The target was a TIGR01244 family sulfur transferase from an unclassified Gilvimarinus.

Target sequence: MSYQFLSSDFAVSGQIDSNTLAALVGQGFSDVICNRPDGESDEQPSAEQIAASAADCGLTVHYVPVTPGQFKAEDAISVGRIIASAKGKVLGYCRTGNRSSHLWAIDQLLRGVNQCELEELGQRAGFDLSQVLTLFNRDDITGCEAAEVSASKTPGRQS

Starting nanobody, numbered sequentially along the chain: QVQLVEYGGGSVQAGGYLRLSCVASGSTSGIVIMGWYRQAPGKERELVASIYDTGIPNYADSVKGRFTISRDNAKNTVYLQMNSLKPEDTAVYYCAALDLLVQIRRYWGQGTQVTVSS

Predicted starting complex, target first:
């Protein structure tokens, strides 16, 4: 199974199935977040099917569905709360892991983590977080947006 | 509109302690996250600790075990207990609050100086 860590406690992946759940427990995972709405493809296991199999292994599954391109701060903060309260590592999944990585990054940004740092973490894990982070960094206080877009237009600032 | 006022900054010797507080006033019902951030001269502002409205805290690695964040929702106040202070903790400390009631809005305090001398 292929997943990518974004932090010590949180990893993302594409669609999972019941075959991977026991291995996740053995690797120290306690929680799974399903960010993929049911019914995106005909062959997709439902979140309920994954949750039933996960309960047999002692994993908790959370359903926080996100339609592609429709990120909400409330969903990102829900993901952050789940990660913060989990007893072990948390796996977020969607079709490819991309939506899950974006929700994590939005929550981190809203808590004041630097946008450039988050973009670097995303890049190492194979995700481009720059557009969504720019969208959600509306007060431009903690953002790489000032370094990337505004650096040439806002002279006198470092970073 | 939310206003944040920090209290408790000052100068201490290494190994000492300080307790910061931040009082939120105004339209505070939509605040979901409060936190403390710091900025040393020539460095970027960084998260020190944050706390969800549920009371679950989060800490930067550099302060784990030394700093404790807590929140009194009835008083709209967040606290930072800073123990075992080090010279590298010297910075301006900012309180922040994230409001989601109508739309995403972050509010910042004016900052309070913390100076730790060796």
């Amino acid at each position: 199974m292929s997943y990518q860590f974004l932090s010590s406690d949180f990893a993302v992946s594409g669609q999972i199935d019941s075959n991977t759940l026991a291995a996740l427990v053995g690797q120290g995972f306690s929680d799974v977040i399903c960010n993929r709405p049911d019914g995106e493809s005909d062959e997709q296991p439902s979140a309920e099917q994954i949750a039933a199999s996960a309960a047999d292994c002692g994993l908790t599954v959370h359903y926080v569905p996100v339609t592609p391109g429709q990120f909400k701060a409330e969903d990102a903060i829900s993901v952050g709360r789940i990660i913060a309260s989990a007893k072990g590592k948390v796996l977020g999944y969607c079709r490819t892991g991309n939506r899950s990585s974006h929700l994590w990054a939005i929550d981190q940004l809203l808590r004041g983590v630097n946008q450039c740092e988050l973009e670097e973490l995303g890049q190492r894990a194979g995700f481009d977080l720059s557009q969504v982070l720019t969208l959600f960094n509306r007060d431009d206080i903690t953002g790489c947006e000032a370094a990337e877009v505004s650096a040439s237009k806002t002279p006198g600032r470092q970073s | 509109q939310v206003q944040l006022v920090e209290y408790g900054g000052g100068s201490v010797q290494a190994g000492g302690y300080l307790r910061l507080s931040c009082v939120a006033s105004g339209s505070t019902s939509g605040i979901v996250i409060m936190g403390w951030y710091r900025q040393a001269p020539g460095k970027e502002r960084e998260l020190v600790a944050s706390i969800y409205d549920t009371g679950i805290p989060n800490y930067a690695d550099s302060v784990k075990g030394r700093f404790t964040i807590s929140r009194d929702n009835a008083k709209n106040t967040v606290y930072l207990q800073m123990n075992s202070l080090k010279p590298e903790d010297t910075a301006v400390y900012y309180c922040a609050a994230l409001d989601l009631l109508v739309q995403i809005r972050r509010y910042w305090g004016q900052g309070t100086q913390v100076t730790v001398s060796s």

All structures and binding outcomes here were computed, and none was checked by experiment.

The first mutant changed the nanobody's Thr54 to Asp in CDR2 and was a poorer predicted binder than the starting design, which remained the reference. The threonine had only grazed the target's Arg81. An acid beside an arginine looked reasonable, but the mutant had no reliably modelled binding mode, so its contacts could not explain the loss.

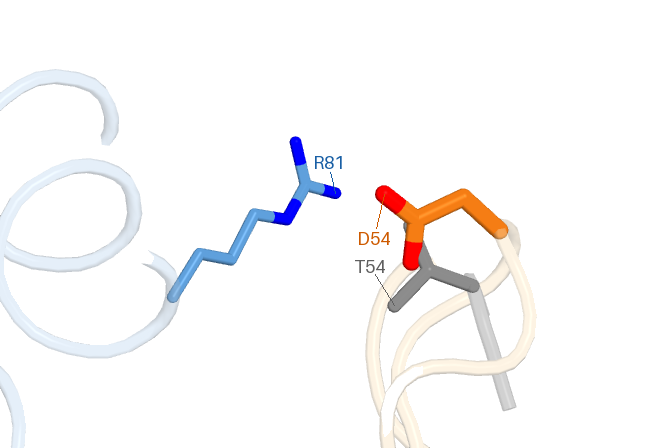
Thr54 to Asp near target Arg81, with the old side chain in gray, the new one in orange and target residues in blue. Throughout, dashed lines are the polar contacts of just the one model drawn; the text follows the consensus of the predictions, so the two can differ.

Val32 to Gly, in CDR1, gave a much poorer predicted binder. The valine had made only marginal contact with the target's Ile77 and Arg81, yet without it the nanobody could not be placed with confidence. Since glycine removes the side chain and frees the backbone, the valine may have mattered mainly for holding the loop in shape.

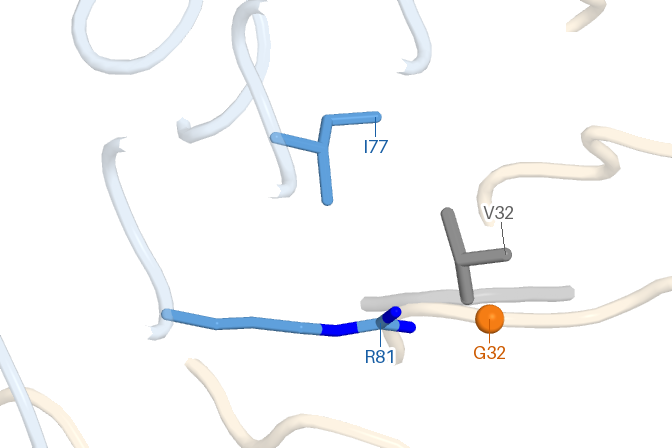
Val32 to Gly, with target Ile77 and Arg81.

Changing Leu98 to Met in CDR3 also made a much poorer predicted binder. The leucine had rested against the target's Leu110, while the methionine mutant had no dependable pose. Both side chains are hydrophobic, which suggested that leucine's branched shape suited this spot better than a longer, more flexible chain.

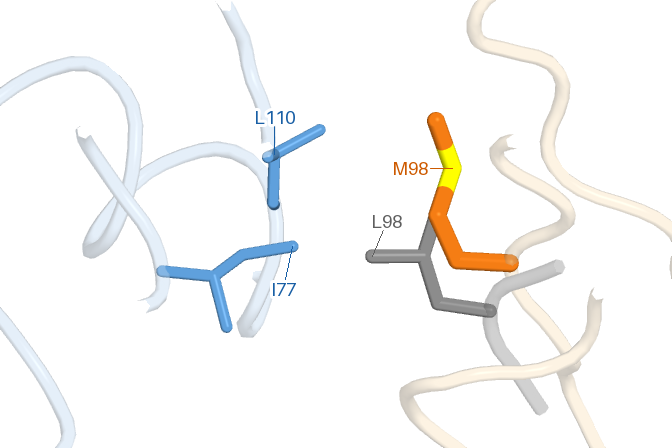
Leu98 to Met, with target Ile77 and Leu110.

With Arg106 to Phe in CDR3, the nanobody became a better predicted binder. The arginine had formed a salt bridge with the target's Asp139 and a hydrogen bond to the backbone of its Leu110. Phenylalanine gave up those polar interactions and instead lay against Leu110, Asp139 and Ile141, a partly hydrophobic patch that plausibly suited an aromatic ring.

The pose also shifted. The backbone of binder Ile104 gained a hydrogen bond to target Arg138, while binder Ile33, Tyr52 and Trp108 lost their packing against target Arg111, Ile77 and Ile141, respectively. This mutant became the reference.

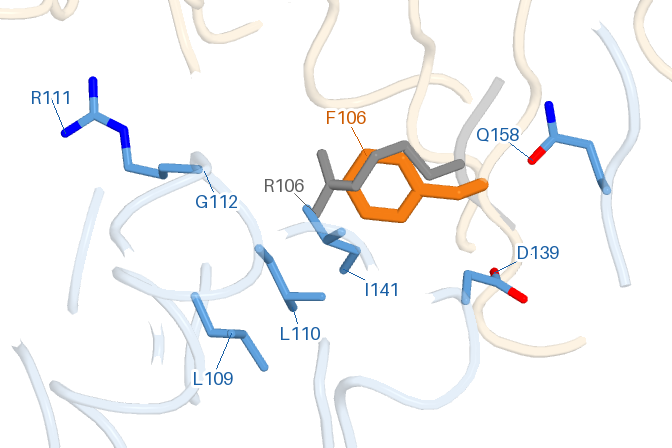
Arg106 to Phe, with target residues including Leu110, Asp139 and Ile141.

The next mutant combined Ser50 to Asp in CDR2 with Leu98 to Ile and Leu100 to Asp in CDR3, and it was a much poorer predicted binder. In the reference, Ser50 had hydrogen-bonded to the backbone of target Arg111, Leu98 had touched target Leu110, and Leu100 had covered target Glu74 and Ile77. No convincing complex emerged for the mutant. Asp100 could have been repelled by Glu74, but its effect could not be separated from the other substitutions.

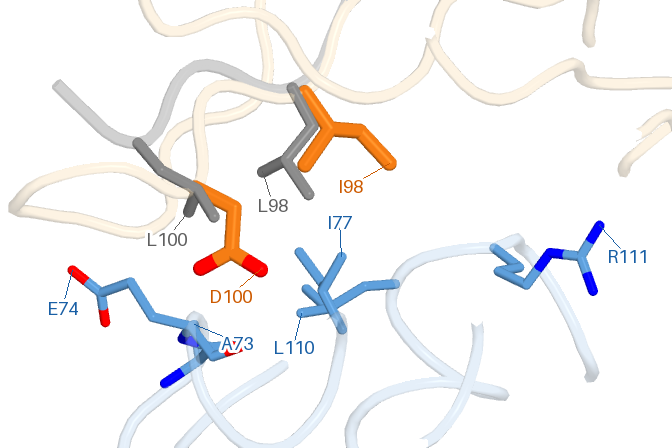
Leu100 to Asp and Leu98 to Ile overlaid on the reference pose, with target residues including Glu74, Ile77 and Leu110.

Ser50 to Arg, together with Ile104 to Tyr and Tyr107 to Val in CDR3, produced a much poorer predicted binder with an uncertain pose. Besides Ser50 and its bond to target Arg111, this altered Ile104, which had sat against target Ala73 and Phe136 and bonded through its backbone to Arg138. Binder Tyr107 had made no consistent contact. Crowding by the larger side chains at 50 and 104 was one possible cause.

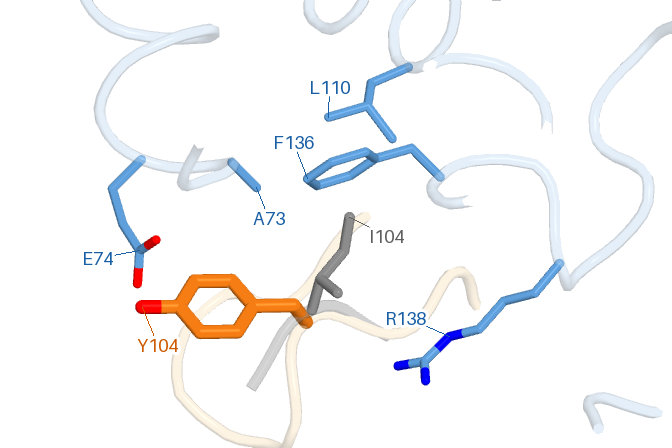
Ile104 to Tyr overlaid on the reference pose, with target residues including Ala73, Phe136 and Arg138.

A mutant carrying Ile33 to Val in CDR1, Ser50 to Glu and Tyr107 to Phe was likewise a much poorer predicted binder. Ile33 had only brushed the target's Ile77, Leu110 and Arg111, and Tyr107 had lacked a steady partner. The least conservative change put a long, charged side chain where the small serine had met the backbone of target Arg111. That made Glu50 a suspect, although it was not tested alone and there was no trustworthy pose to inspect.

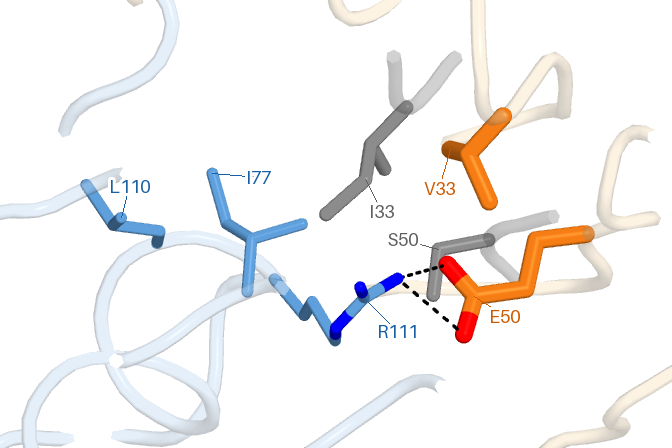
Ser50 to Glu and Ile33 to Val, with target Ile77, Leu110 and Arg111.

Asp99 to Lys, Leu100 to Asn and Ile104 to Leu, all in CDR3, together gave a much poorer predicted binder that found no clear placement. Asp99 had not engaged the target consistently, whereas Leu100 had leaned on target Glu74 and Ile77, and Ile104 on target Ala73 and Phe136. Lost hydrophobic contact at 100, altered branching at 104 or the charge reversal within the loop could each have contributed.

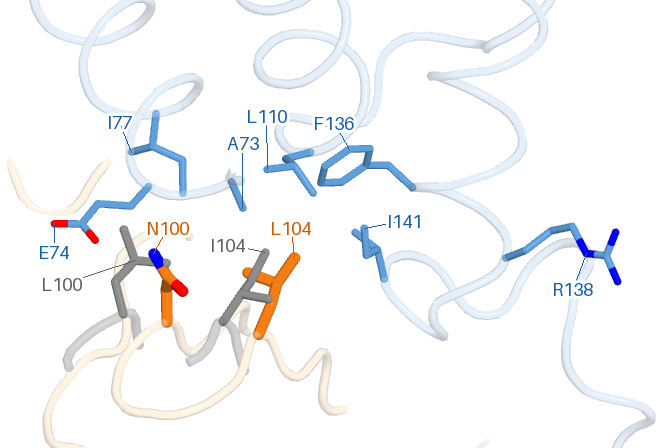
Ile104 to Leu and Leu100 to Asn, with target residues including Ala73, Glu74, Ile77 and Phe136.

Thr54 to Asp was then tried on the reference containing Phe106, and the result was a much poorer predicted binder. As before, the threonine had been at the edge of contact with target Arg81, and the mutant's pose was unreliable. A nearby opposite charge was evidently not enough in this background.

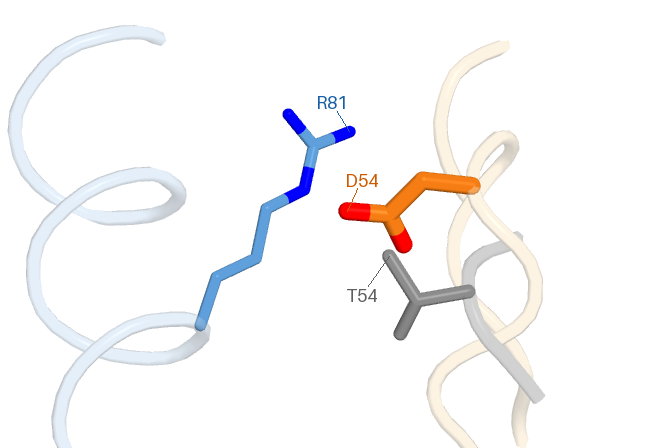
Thr54 to Asp beside target Arg81.

Asn58 to Leu, in CDR2, made a much better predicted binder. Both side chains lay against the target's Arg111, but leucine was probably a better match for the nonpolar stem of that arginine. The surrounding hydrogen bonds also rearranged: Arg111 gained bonds from the side chain and backbone of binder Ser50 and from the backbone of binder Ile56, while losing its bond to binder Tyr52. The backbone bond from binder Ile104 to target Arg138 disappeared too. Leu58 was carried forward with Phe106 as the new reference.

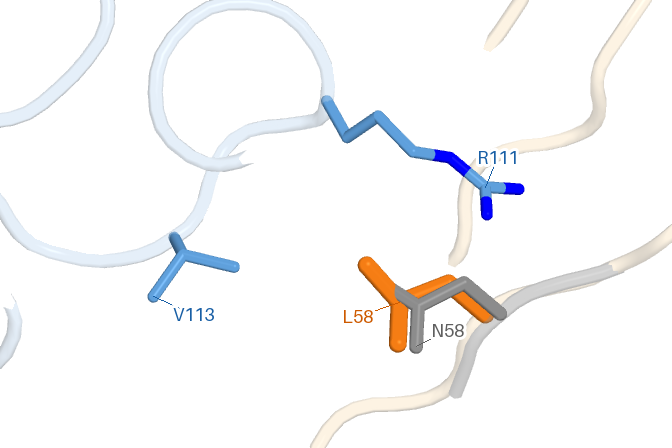
Asn58 to Leu, with target Arg111 and Val113.

Combining Thr54 to Asp, Asp99 to Ser and the reversion Phe106 to Arg yielded a poorer predicted binder. Here Asp54 did form a salt bridge with target Arg81, while position 99 still had no regular partner. Arg106 recovered its salt bridge to target Asp139 and its bond to the backbone of target Leu110, and its own backbone bonded to Asp139. Binder Trp108 took over the contact with target Ile141 that Phe106 had made. The added polar contacts thus brought no net benefit. Losing the ring was a plausible cause, given the earlier single substitution at 106.

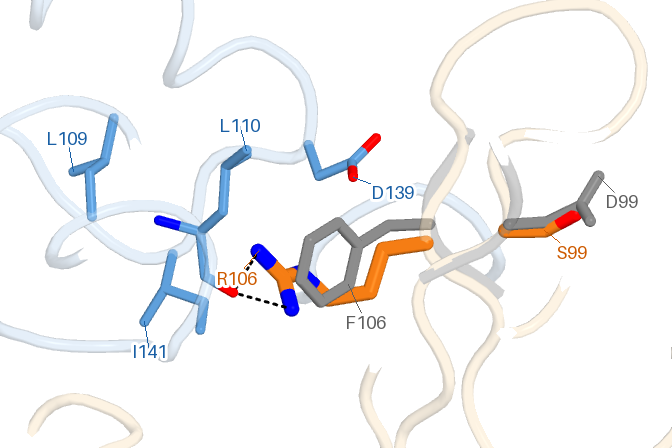
Phe106 to Arg and Asp99 to Ser, with target Leu109, Leu110, Asp139 and Ile141.

Ile33 to Tyr, Tyr52 to Phe and Leu100 to Asp, one in each CDR, resulted in a much poorer predicted binder without a credible pose. In the reference, Tyr52 had nestled among target Gly80, Arg81, Ala84 and Arg111, hydrogen-bonding to Asp107 and the Gly80 backbone. Phenylalanine lacked the hydroxyl for such bonds. The mutant also added bulk where Ile33 had met target Ile77, and a charge where Leu100 had covered target Ala73, Glu74 and Ile77, so no single substitution could be blamed.

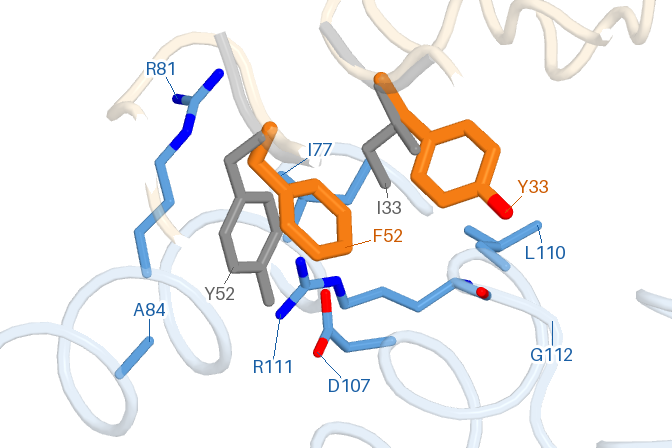
Tyr52 to Phe and Ile33 to Tyr overlaid on the reference pose, with target residues including Ile77, Asp107 and Arg111.

Ile104 to Pro left the nanobody an about equally good predicted binder, and the reference was kept. Proline retained the contact with target Ala73 but not with Phe136, and binder Leu100 lost its own contact with Ala73. The missing contacts apparently mattered little, or a stiffer loop made up for them.

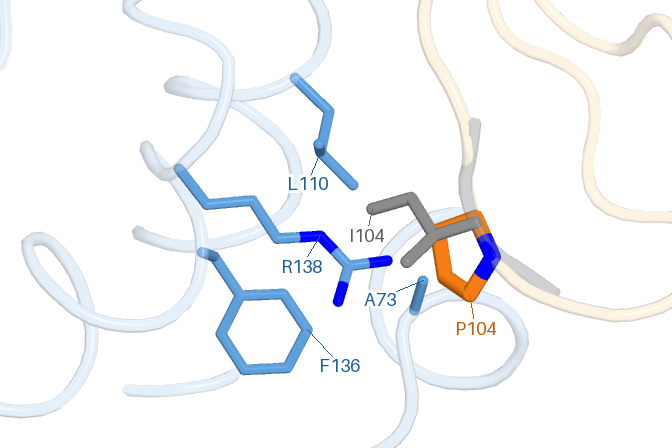
Ile104 to Pro, with target Ala73, Leu110, Phe136 and Arg138.

After Asp53 to Gly in CDR2, the nanobody was a poorer predicted binder. The aspartate's salt bridge with target Arg81 vanished, and glycine made no lasting contact in its place. Binder Tyr52 also lost its bond to the backbone of target Gly80, and binder Ile56 came away from target Ser85. The charge pair may therefore have helped seat the neighboring loop residues.

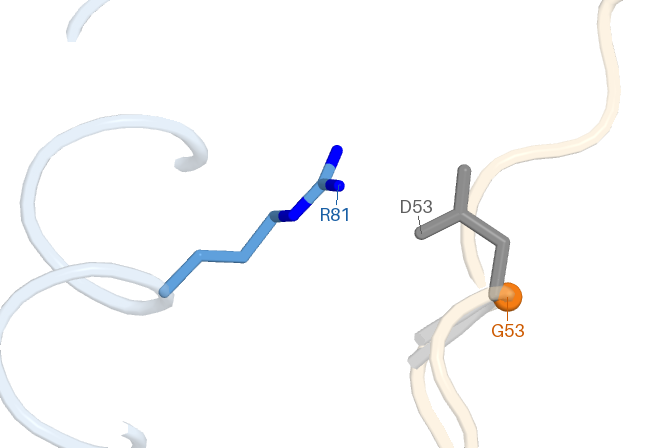
Asp53 to Gly beside target Arg81.

Tyr52 to Trp on its own gave a much poorer predicted binder, for which no reliable complex was obtained. The tyrosine had fitted between the target's helical Gly80, Arg81 and Ala84 and its Arg111, while bonding to Asp107. The wider indole probably could not fill the same space or reproduce the hydroxyl's bonding geometry.

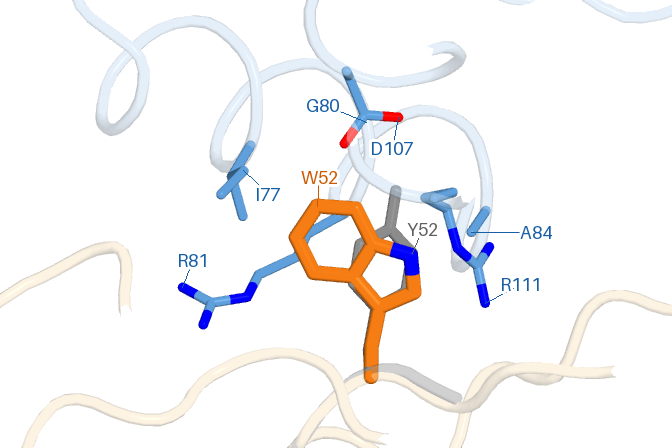
Tyr52 to Trp overlaid on the reference pose, with target residues including Gly80, Ala84, Asp107 and Arg111.

Thr54 to Asp and Ile56 to Gly in CDR2, along with Ile104 to Pro, produced a better predicted binder that became the reference. Asp54 joined Asp53 in pairing with target Arg81. Gly56 gave up the isoleucine's contacts with target Ala84 and Ser85 but kept its backbone bond to Arg111, and Pro104 again touched target Ala73 without reaching Phe136.

Around target Arg111, binder Ser50 gained packing but lost its bond to the arginine's backbone, and binder Tyr52 regained a hydrogen bond while releasing the backbone of target Gly80. Binder Leu100 again left target Ala73. Since Pro104 alone had been neutral and Asp54 alone had hurt earlier references, glycine may have let the loop accommodate the new aspartate, but no mutant isolated that effect.

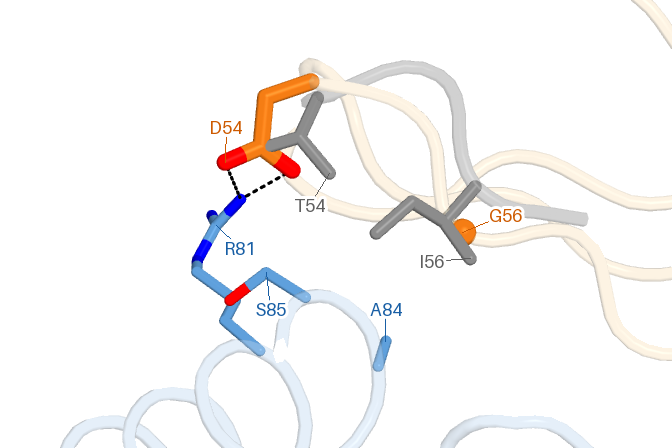
Ile56 to Gly and Thr54 to Asp, with target Arg81, Ala84 and Ser85.

On that reference, Leu98 to Gln made a much poorer predicted binder. The leucine had still rested on target Leu110, and with a polar amide in its place the binding mode became uncertain. Taken with the methionine result, this suggested that the position needed both hydrophobicity and leucine's particular shape.

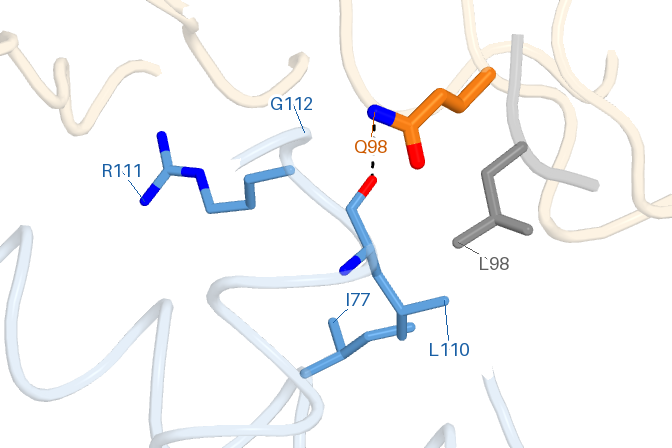
Leu98 to Gln, with target Ile77, Leu110, Arg111 and Gly112.

The best design overall carried Thr54 to Asp, Ile56 to Gly, Asn58 to Leu, Ile104 to Pro and Arg106 to Phe. It was a much better predicted binder than the start and had a confidently modelled interface.

Its sequence was: QVQLVEYGGGSVQAGGYLRLSCVASGSTSGIVIMGWYRQAPGKERELVASIYDDGGPLYADSVKGRFTISRDNAKNTVYLQMNSLKPEDTAVYYCAALDLLVQPRFYWGQGTQVTVSS

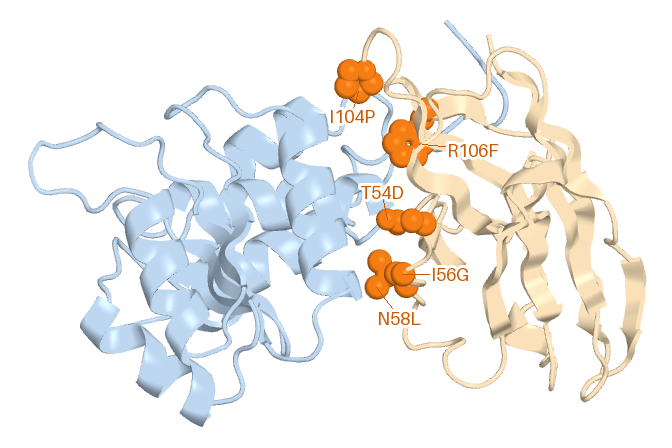
The whole final complex, with the target in pale blue, the binder in pale orange and side chains that differ from the start as orange spheres.

Overall, the predictions favored a binder whose CDR2 gathered around the target's Arg111 and Arg81. Arg111 was best served by a hydrophobic leucine at binder position 58, a small hydrogen-bonding serine at 50, the backbone at 56 and a tyrosine at 52 that also reached target Asp107. Arg81 favored an acid at binder position 53, while another at 54 appeared in an improved design only alongside Gly56, Leu58 and Pro104.

Elsewhere the predictions favored nonpolar side chains: Leu98 on target Leu110, Ile33 and Leu100 on target Ile77, and Phe106 across target Leu110, Asp139 and Ile141, even at the cost of a salt bridge. Position 104 tolerated proline. They disfavored glycine at 32 or 53, tryptophan at 52 and every replacement tried for Leu98. Charged residues at 50 and polar ones at 100 also looked best avoided, although that evidence came only from combined substitutions.